Student: A histidine sits amid the leucines, alanines and valines of this site, on a LysR family transcriptional regulator from Pseudomonas viridiflava. The target sequence is: MINHPQHKKYFAMRRLNLNHLHTFSLVIAHGSFSAAAERLHLTQPAVSLQVRQLEDQLNLRLIERVGKRLKPTSAGGALLQHISRTAAVVEDTLL

The starting design, a 64-residue helical minibinder, is: SEERRNQISVALSMMDILRDLIDELEEALKESGSDEEVKEIKEKIKRARDAKKSLREFIKELSA

Co-folded model of the target and the binder:
Amino acid sequence: MINHPQHKKYFAMRRLNLNHLHTFSLVIAHGSFSAAAERLHLTQPAVSLQVRQLEDQLNLRLIERVGKRLKPTSAGGALLQHISRTAAVVEDTLL
Amino acid sequence: SEERRNQISVALSMMDILRDLIDELEEALKESGSDEEVKEIKEKIKRARDAKKSLREFIKELSA
Repeated sequence: MINHPQHKKYFAMRRLNLNHLHTFSLVIAHGSFSAAAERLHLTQPAVSLQVRQLEDQLNLRLIERVGKRLKPTSAGGALLQHISRTAAVVEDTLL
Repeated sequence: SEERRNQISVALSMMDILRDLIDELEEALKESGSDEEVKEIKEKIKRARDAKKSLREFIKELSA
């Protein structure tokens, strides 16, 4: 089984990073990277990177800045409930 | 649209994850001994199936 760059795309689409999903949910809930970073005991750049990595994995923009605030994009808002529910089911099962 | 297609792809990926989880739980159910373990596994399967059904409906909405 060879790890080819095109196969990497399929793996990214079939695997969700639960930590990045949790981070995304907190950023939306608190409305800022810095507030989410405080709750996660991470730096703001680390939180921003996790959200960016999630967006790259999903090939979707999930968060946008409107003025001074972070809001979900149309795609992020539509998917948030489903992402959170799926992550909760998986996390509950693995623990 | 490209955005809509990507949303469907994400939803399908989550459904695949939930299907794999259900398959693993169903295998675990065959090997479970205690009534408490069986009950817990069945509840997890139900939650996974309900989440999968909600994703299926979401995909239908995006496809309409």

What meets that histidine?

Tutor: Target His82 lies against Met14 from the binder's first helix, and against Leu55 and Phe58 from its second. All the structures and binding effects here are computed predictions, not measurements.

Student: How would Q7L/M14V change the interaction with the target?

Tutor: It is predicted to weaken it greatly. In the starting design, our incumbent, Gln7 rests on target Leu60 and Ala75, while Met14 reaches target Leu16, His82, Ile83 and Thr86. The variant has no reliable placement. Short, branched valine may leave methionine's space unfilled, though either mutation could be responsible.

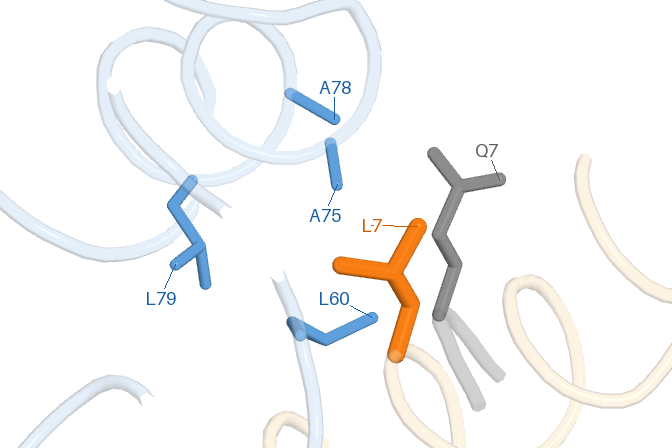
Q7L is shown with the old side chain in gray, the new one in orange, and target Leu60, Ala75, Ala78 and Leu79 in blue. Each close-up shows one of several predicted models, with close polar atoms joined by dashes; some don't hold up in repeat predictions, and the text doesn't count them.

Student: Does A48L favour binding or disfavour it?

Tutor: It strongly disfavours it, by prediction. Ala48, on the binder's second helix, only grazes target Val89, and with leucine there the model cannot settle on a bound arrangement. Since this mutation comes alone, I infer that the position has little room for a larger side chain.

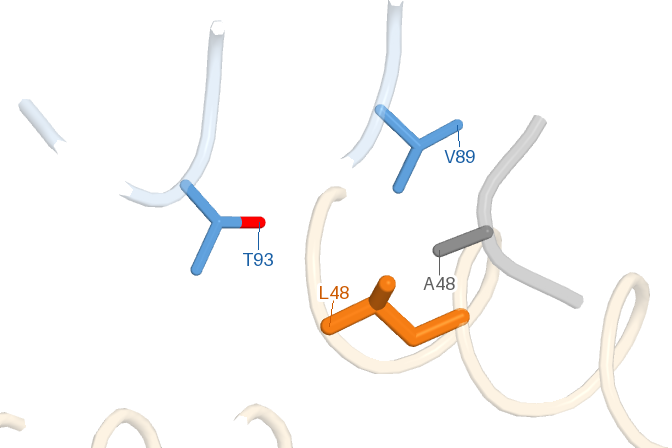
A48L is shown beside target Val89 and Thr93.

Student: Verdict on N6S/M14F?

Tutor: Highly detrimental, as modelled. Binder Asn6 hydrogen-bonds to the backbone of target Asn59 and leans on Leu60. Serine may be too short for that bond, and a rigid phenylalanine may not fit where flexible Met14 does. The variant's docking is too uncertain to separate these explanations.

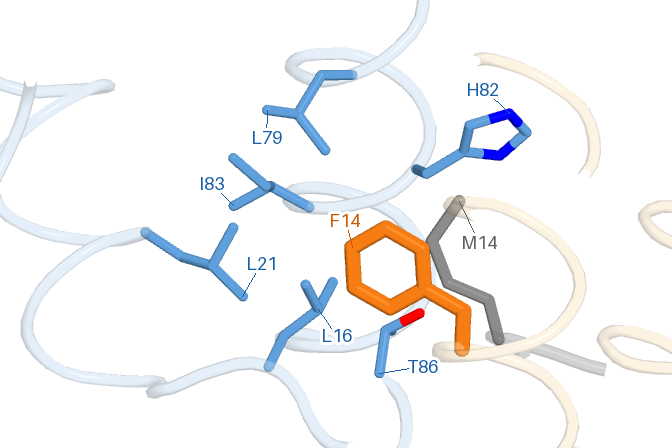
M14F is shown among target Leu16, Leu21, Leu79, His82, Ile83 and Thr86.

Student: Does V10I/K44L make this binder stickier?

Tutor: No, it is expected to be far less sticky. Binder Val10 nestles against target Leu58 and Leu79, and binder Lys44 touches target Thr93. No dependable complex emerges for the variant. Isoleucine might crowd the two leucines, while losing lysine removes a positive charge near target Asp92.

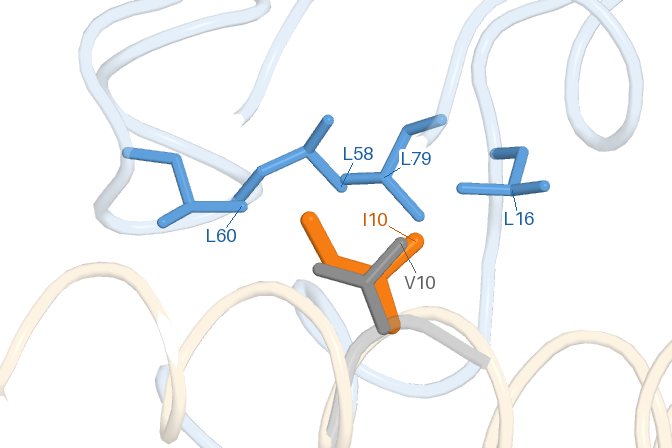
V10I is overlaid on the earlier design's pose, with target Leu16, Leu58, Leu60 and Leu79.

Student: Suppose someone swaps in E3I/L18H. Is that an upgrade?

Tutor: No, a severe predicted downgrade, with the binder's position left unresolved. Its Glu3 hydrogen-bonds to the backbone of target Ala75, which an isoleucine side chain cannot do. Its Leu18 covers target Thr86 and Val89, whose methyl groups probably suit leucine better than a polar ring.

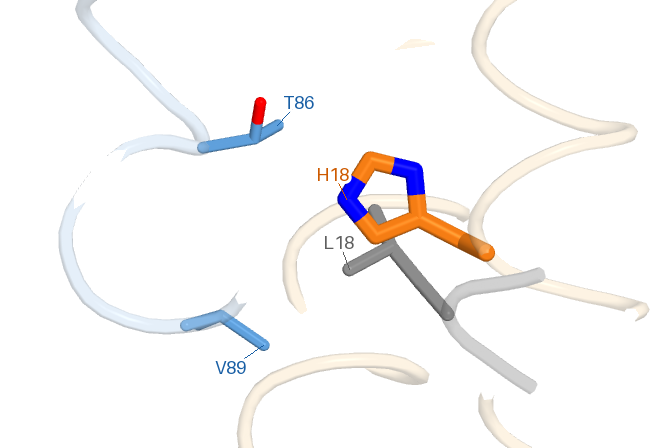
L18H is shown with target Thr86 and Val89.

Student: How would you tag A51D/F58N: better, worse or tie?

Tutor: Much worse, as computed. Binder Ala51 sits against target Arg85, and binder Phe58 spans target Ala78, Leu79 and His82. Aspartate could in principle pair with the arginine, but no credible pose supports that. Making both of these nonpolar contacts polar may cost too much packing.

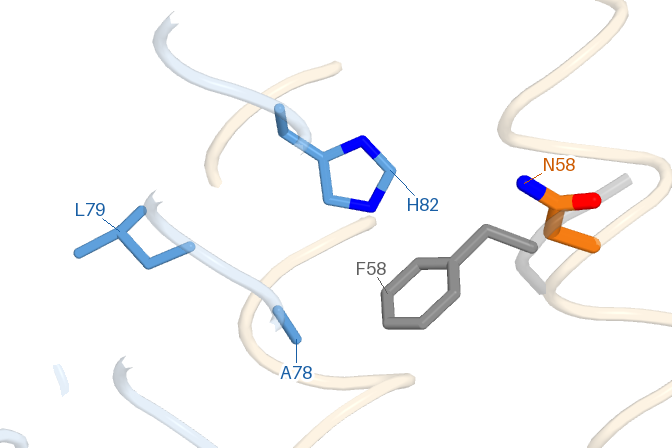
F58N is shown with target Ala78, Leu79 and His82.

Student: What would L18I/D50N do to the interaction?

Tutor: It would weaken it sharply in the model, which finds no convincing fit. Binder Asp50 only brushes target Arg85, though neutralising it could remove some attraction. At binder position 18, isoleucine branches closer to the backbone than leucine and may meet target Thr86 and Val89 awkwardly.

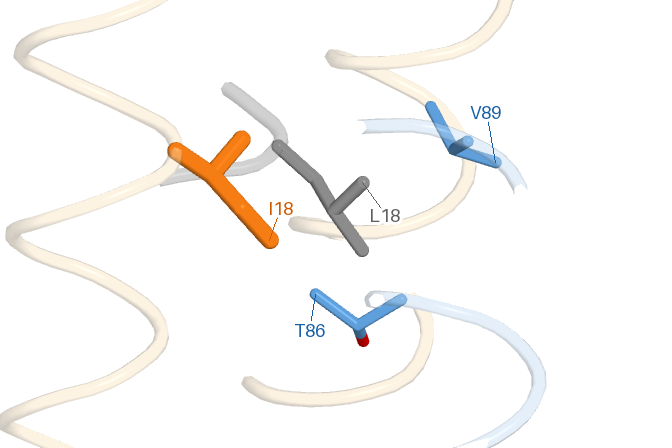
L18I is shown beside target Thr86 and Val89.

Student: Is binding favoured or disfavoured by L21D/L55T?

Tutor: Heavily disfavoured, the prediction says. Binder Leu21 lies on target Val90 and Thr93, and binder Leu55 on target His82. The new contacts cannot be assigned, but burying aspartate's charge beside a valine is usually costly, and threonine offers the histidine less surface.

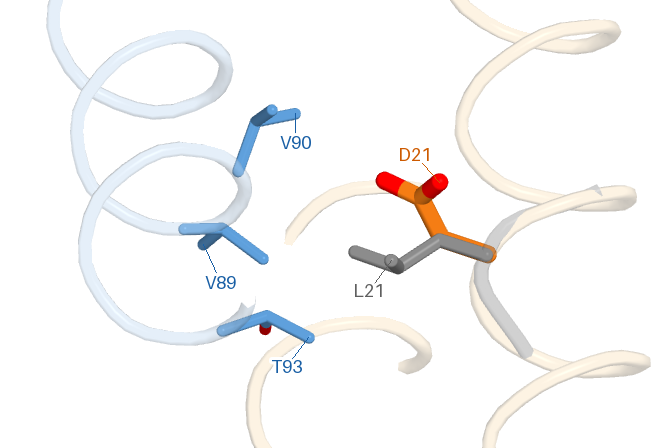
L21D is overlaid on the earlier design's pose, with target Val89, Val90 and Thr93.

Student: What is the verdict on L18F/A51V?

Tutor: Very detrimental to predicted binding. The binder's Leu18 and Ala51 face one stretch of target helix, at Arg85, Thr86 and Val89. Both replacements add bulk, which might hold the helices apart, although there is no trustworthy complex in which to check.

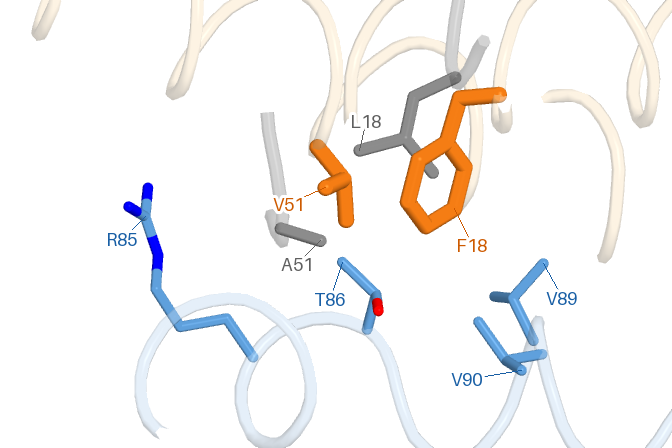
L18F/A51V is shown with target Arg85, Thr86, Val89 and Val90.

Student: Is the binder stickier with E3F/K44Y?

Tutor: No, much less sticky by the calculation, and without a clear binding mode. Aromatic rings replace two charged binder residues that touch target Ala75 and Thr93. Phenylalanine cannot supply glutamate's hydrogen bond, and tyrosine lacks lysine's charge, so either loss could matter.

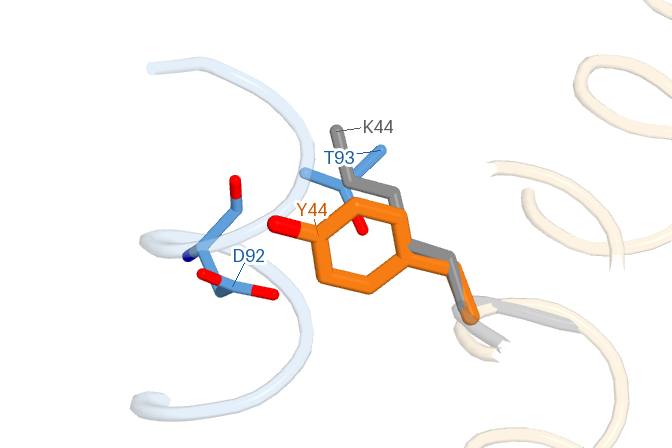
K44Y is overlaid on the earlier design's pose, with target Asp92 and Thr93.

Student: Would swapping in L18I/F58M be an upgrade?

Tutor: No, a large downgrade is predicted, with no secure docking. Both binder positions stay hydrophobic, so shape seems to matter: perhaps leucine's fit on target Thr86 and Val89, perhaps the flat ring beside target His82. L18I again comes with a partner, so its own effect is unknown.

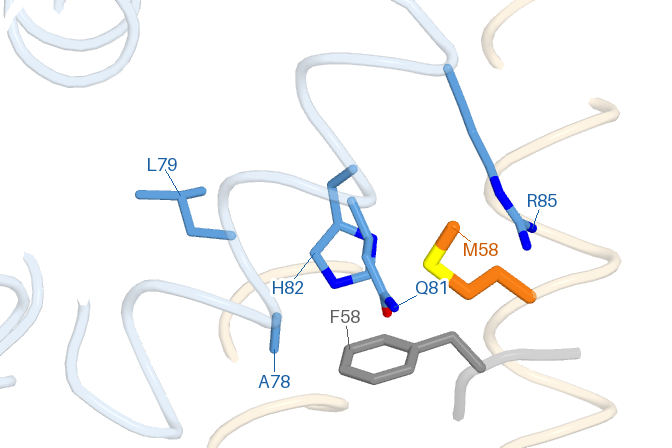
F58M is shown among target Ala78, Leu79, Gln81, His82 and Arg85.

Student: Better, worse or tie for Q7I?

Tutor: Better, as modelled. Binder Ile7 keeps glutamine's contacts with target Leu60 and Ala75 and adds Leu79, although binder Phe58 loses its contact with that leucine. A hydrocarbon side chain plausibly suits this nonpolar patch better than an amide. This variant replaces the starting design as the incumbent.

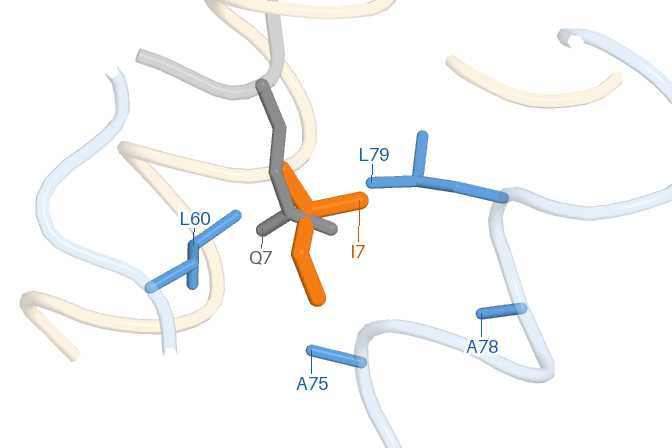
Q7I is shown with target Leu60, Ala75, Ala78 and Leu79.

Student: How would A51W/F58L alter the interaction?

Tutor: It is expected to weaken it drastically. The incumbent has Ala51 against target Arg85 and Phe58 against target Ala78 and His82, whereas the variant cannot be placed with any assurance. Tryptophan may be too large for alanine's space, though the smaller side chain at 58 could contribute.

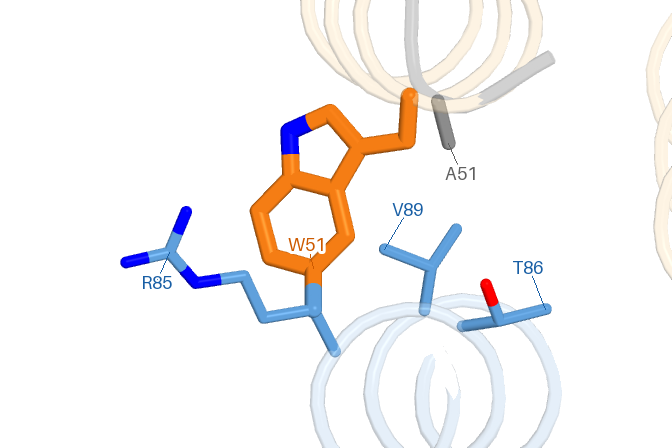
A51W is shown beside target Arg85, Thr86 and Val89.

Student: Does M14L/E24L work for binding or against it?

Tutor: For it, by prediction. Binder Leu14 keeps target His82, Ile83 and Thr86 and reaches Leu16, which methionine no longer does in the Q7I design. Binder Glu24 has no lasting contact, while Leu24 meets target Ile2 and His7. The binder's Asp20 and Leu21 also gain target Phe11, and the latter gains target Leu94. Broader nonpolar coverage probably helps, but the credit cannot be divided. Both mutations join Q7I in the incumbent.

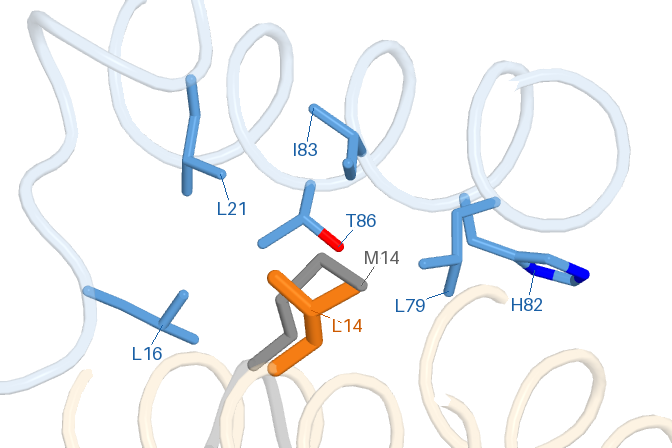
M14L is shown among target Leu16, Leu21, Leu79, His82, Ile83 and Thr86.

Student: Your verdict on S9N/S13L?

Tutor: About neutral, as computed. Binder Ser9 skims target Arg15, and asparagine finds no stable partner. Binder Leu13 touches target Leu16 just as serine does, while binder Leu14 loses that contact and binder Asp20 loses target Phe11. The extra hydrocarbon seems to buy nothing, and the incumbent stays.

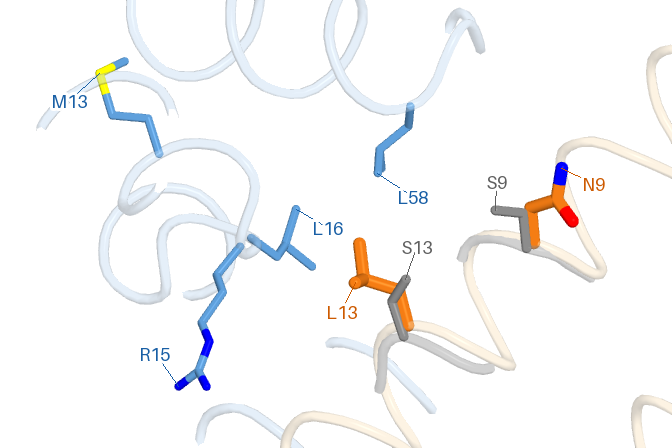
S9N/S13L is shown with target Met13, Arg15, Leu16 and Leu58.

Student: Does V10A/L21H make it stickier?

Tutor: Yes, stickier in the prediction. Binder Ala10 still contacts target Leu58 and Leu79, as valine does. Binder Leu21 touches target Phe11, Val89, Val90, Thr93 and Leu94; histidine keeps the packing on Val90 and hydrogen-bonds to the backbone of Val89. Binder Leu14 trades target Leu16 for target Leu21, and binder Ile17 gains target Thr86, while binder Asp20 and Leu24 let go of target Phe11 and Ile2, respectively. Perhaps the smaller residue and the new bond seat the helix better, though neither is tested alone. Both enter the incumbent.

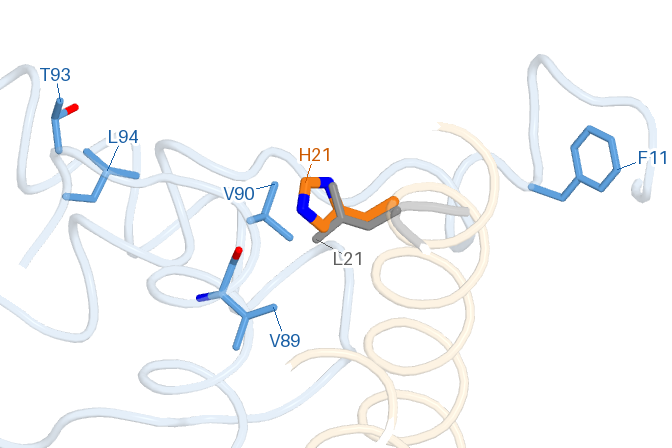
L21H is shown with target Phe11, Val89, Val90, Thr93 and Leu94.

Student: Suppose I7L/R47K goes in. An upgrade?

Tutor: No, the model makes it more of a wash. Binder Leu7 covers target Leu60, Ala75 and Leu79, like isoleucine. Binder Arg47 scarcely reaches target Val89, whereas lysine forms a salt bridge with target Asp92. Target Arg15 gains a backbone hydrogen bond with binder Asp16 and a salt bridge with binder Asp20, and binder Phe58 regains target Leu79. The contacts don't explain why these additions bring no gain. The incumbent is unchanged.

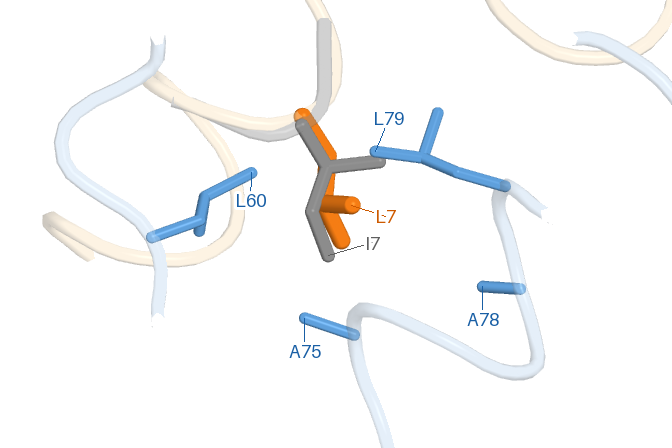
I7L is shown beside target Leu60, Ala75, Ala78 and Leu79.

Student: Which tag fits F58L: better, worse or tie?

Tutor: A predicted tie, so the incumbent keeps Phe58. Leucine holds on to target His82 but loses Ala78, and binder Glu3 picks up target Ala75. An aromatic ring appears dispensable here. That points to tryptophan as the trouble in A51W/F58L, although the surrounding sequence differs.

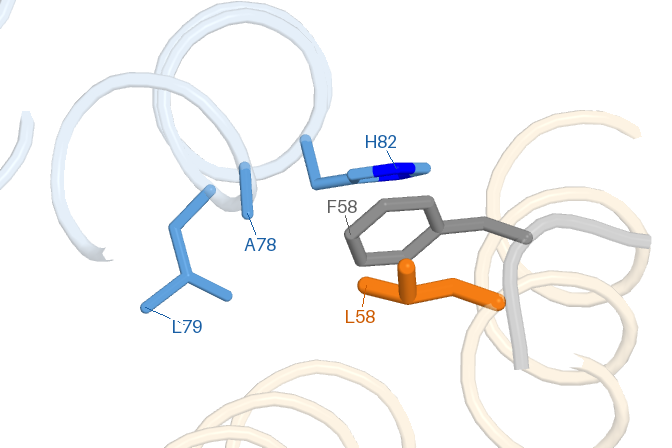
F58L is shown with target Ala78, Leu79 and His82.

Student: Which design comes out best overall?

Tutor: The one carrying Q7I/V10A/M14L/L21H/E24L, which is predicted to bind far better than the start and has a confidently modelled interface. Its sequence is: SEERRNIISAALSLMDILRDHIDLLEEALKESGSDEEVKEIKEKIKRARDAKKSLREFIKELSA

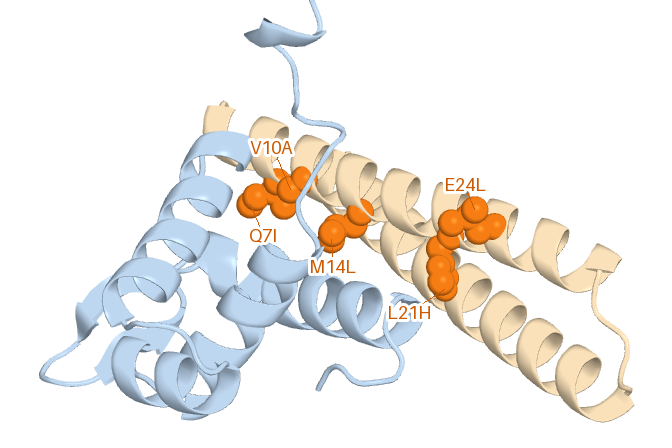
The whole final complex is shown with the target in pale blue, the binder in pale orange, and side chains that differ from the start as orange spheres.

Student: So what does this target want from a binder?

Tutor: The predictions favour a closely fitted aliphatic stripe along the binder's first helix. Position 7 takes isoleucine or leucine against target Leu60, Ala75 and Leu79, and alanine suffices at 10. Binder Leu14, Ile17 and Leu18 gather around target Thr86. Polar side chains flank this stripe, with binder Asn6 and His21 hydrogen-bonding to the target backbone at Asn59 and Val89. The choices at 10, 14, 21 and 24 come from paired mutations, so their separate value is uncertain, especially for Leu24, which is not among the final contacts.

On the binder's second helix, the predictions favour alanine at 48 and 51, Leu55 and either phenylalanine or leucine at 58 against target His82, and Lys44 paired with target Asp92. The clearest thing to avoid is bulk at 48. Paired mutations also caution against enlarging 51, putting valine or phenylalanine at 14, replacing Leu18, placing an acid at 21, or making 55 and 58 polar. Added hydrophobic bulk or extra salt bridges do not by themselves improve predicted binding; the shape of each side chain seems to count for more.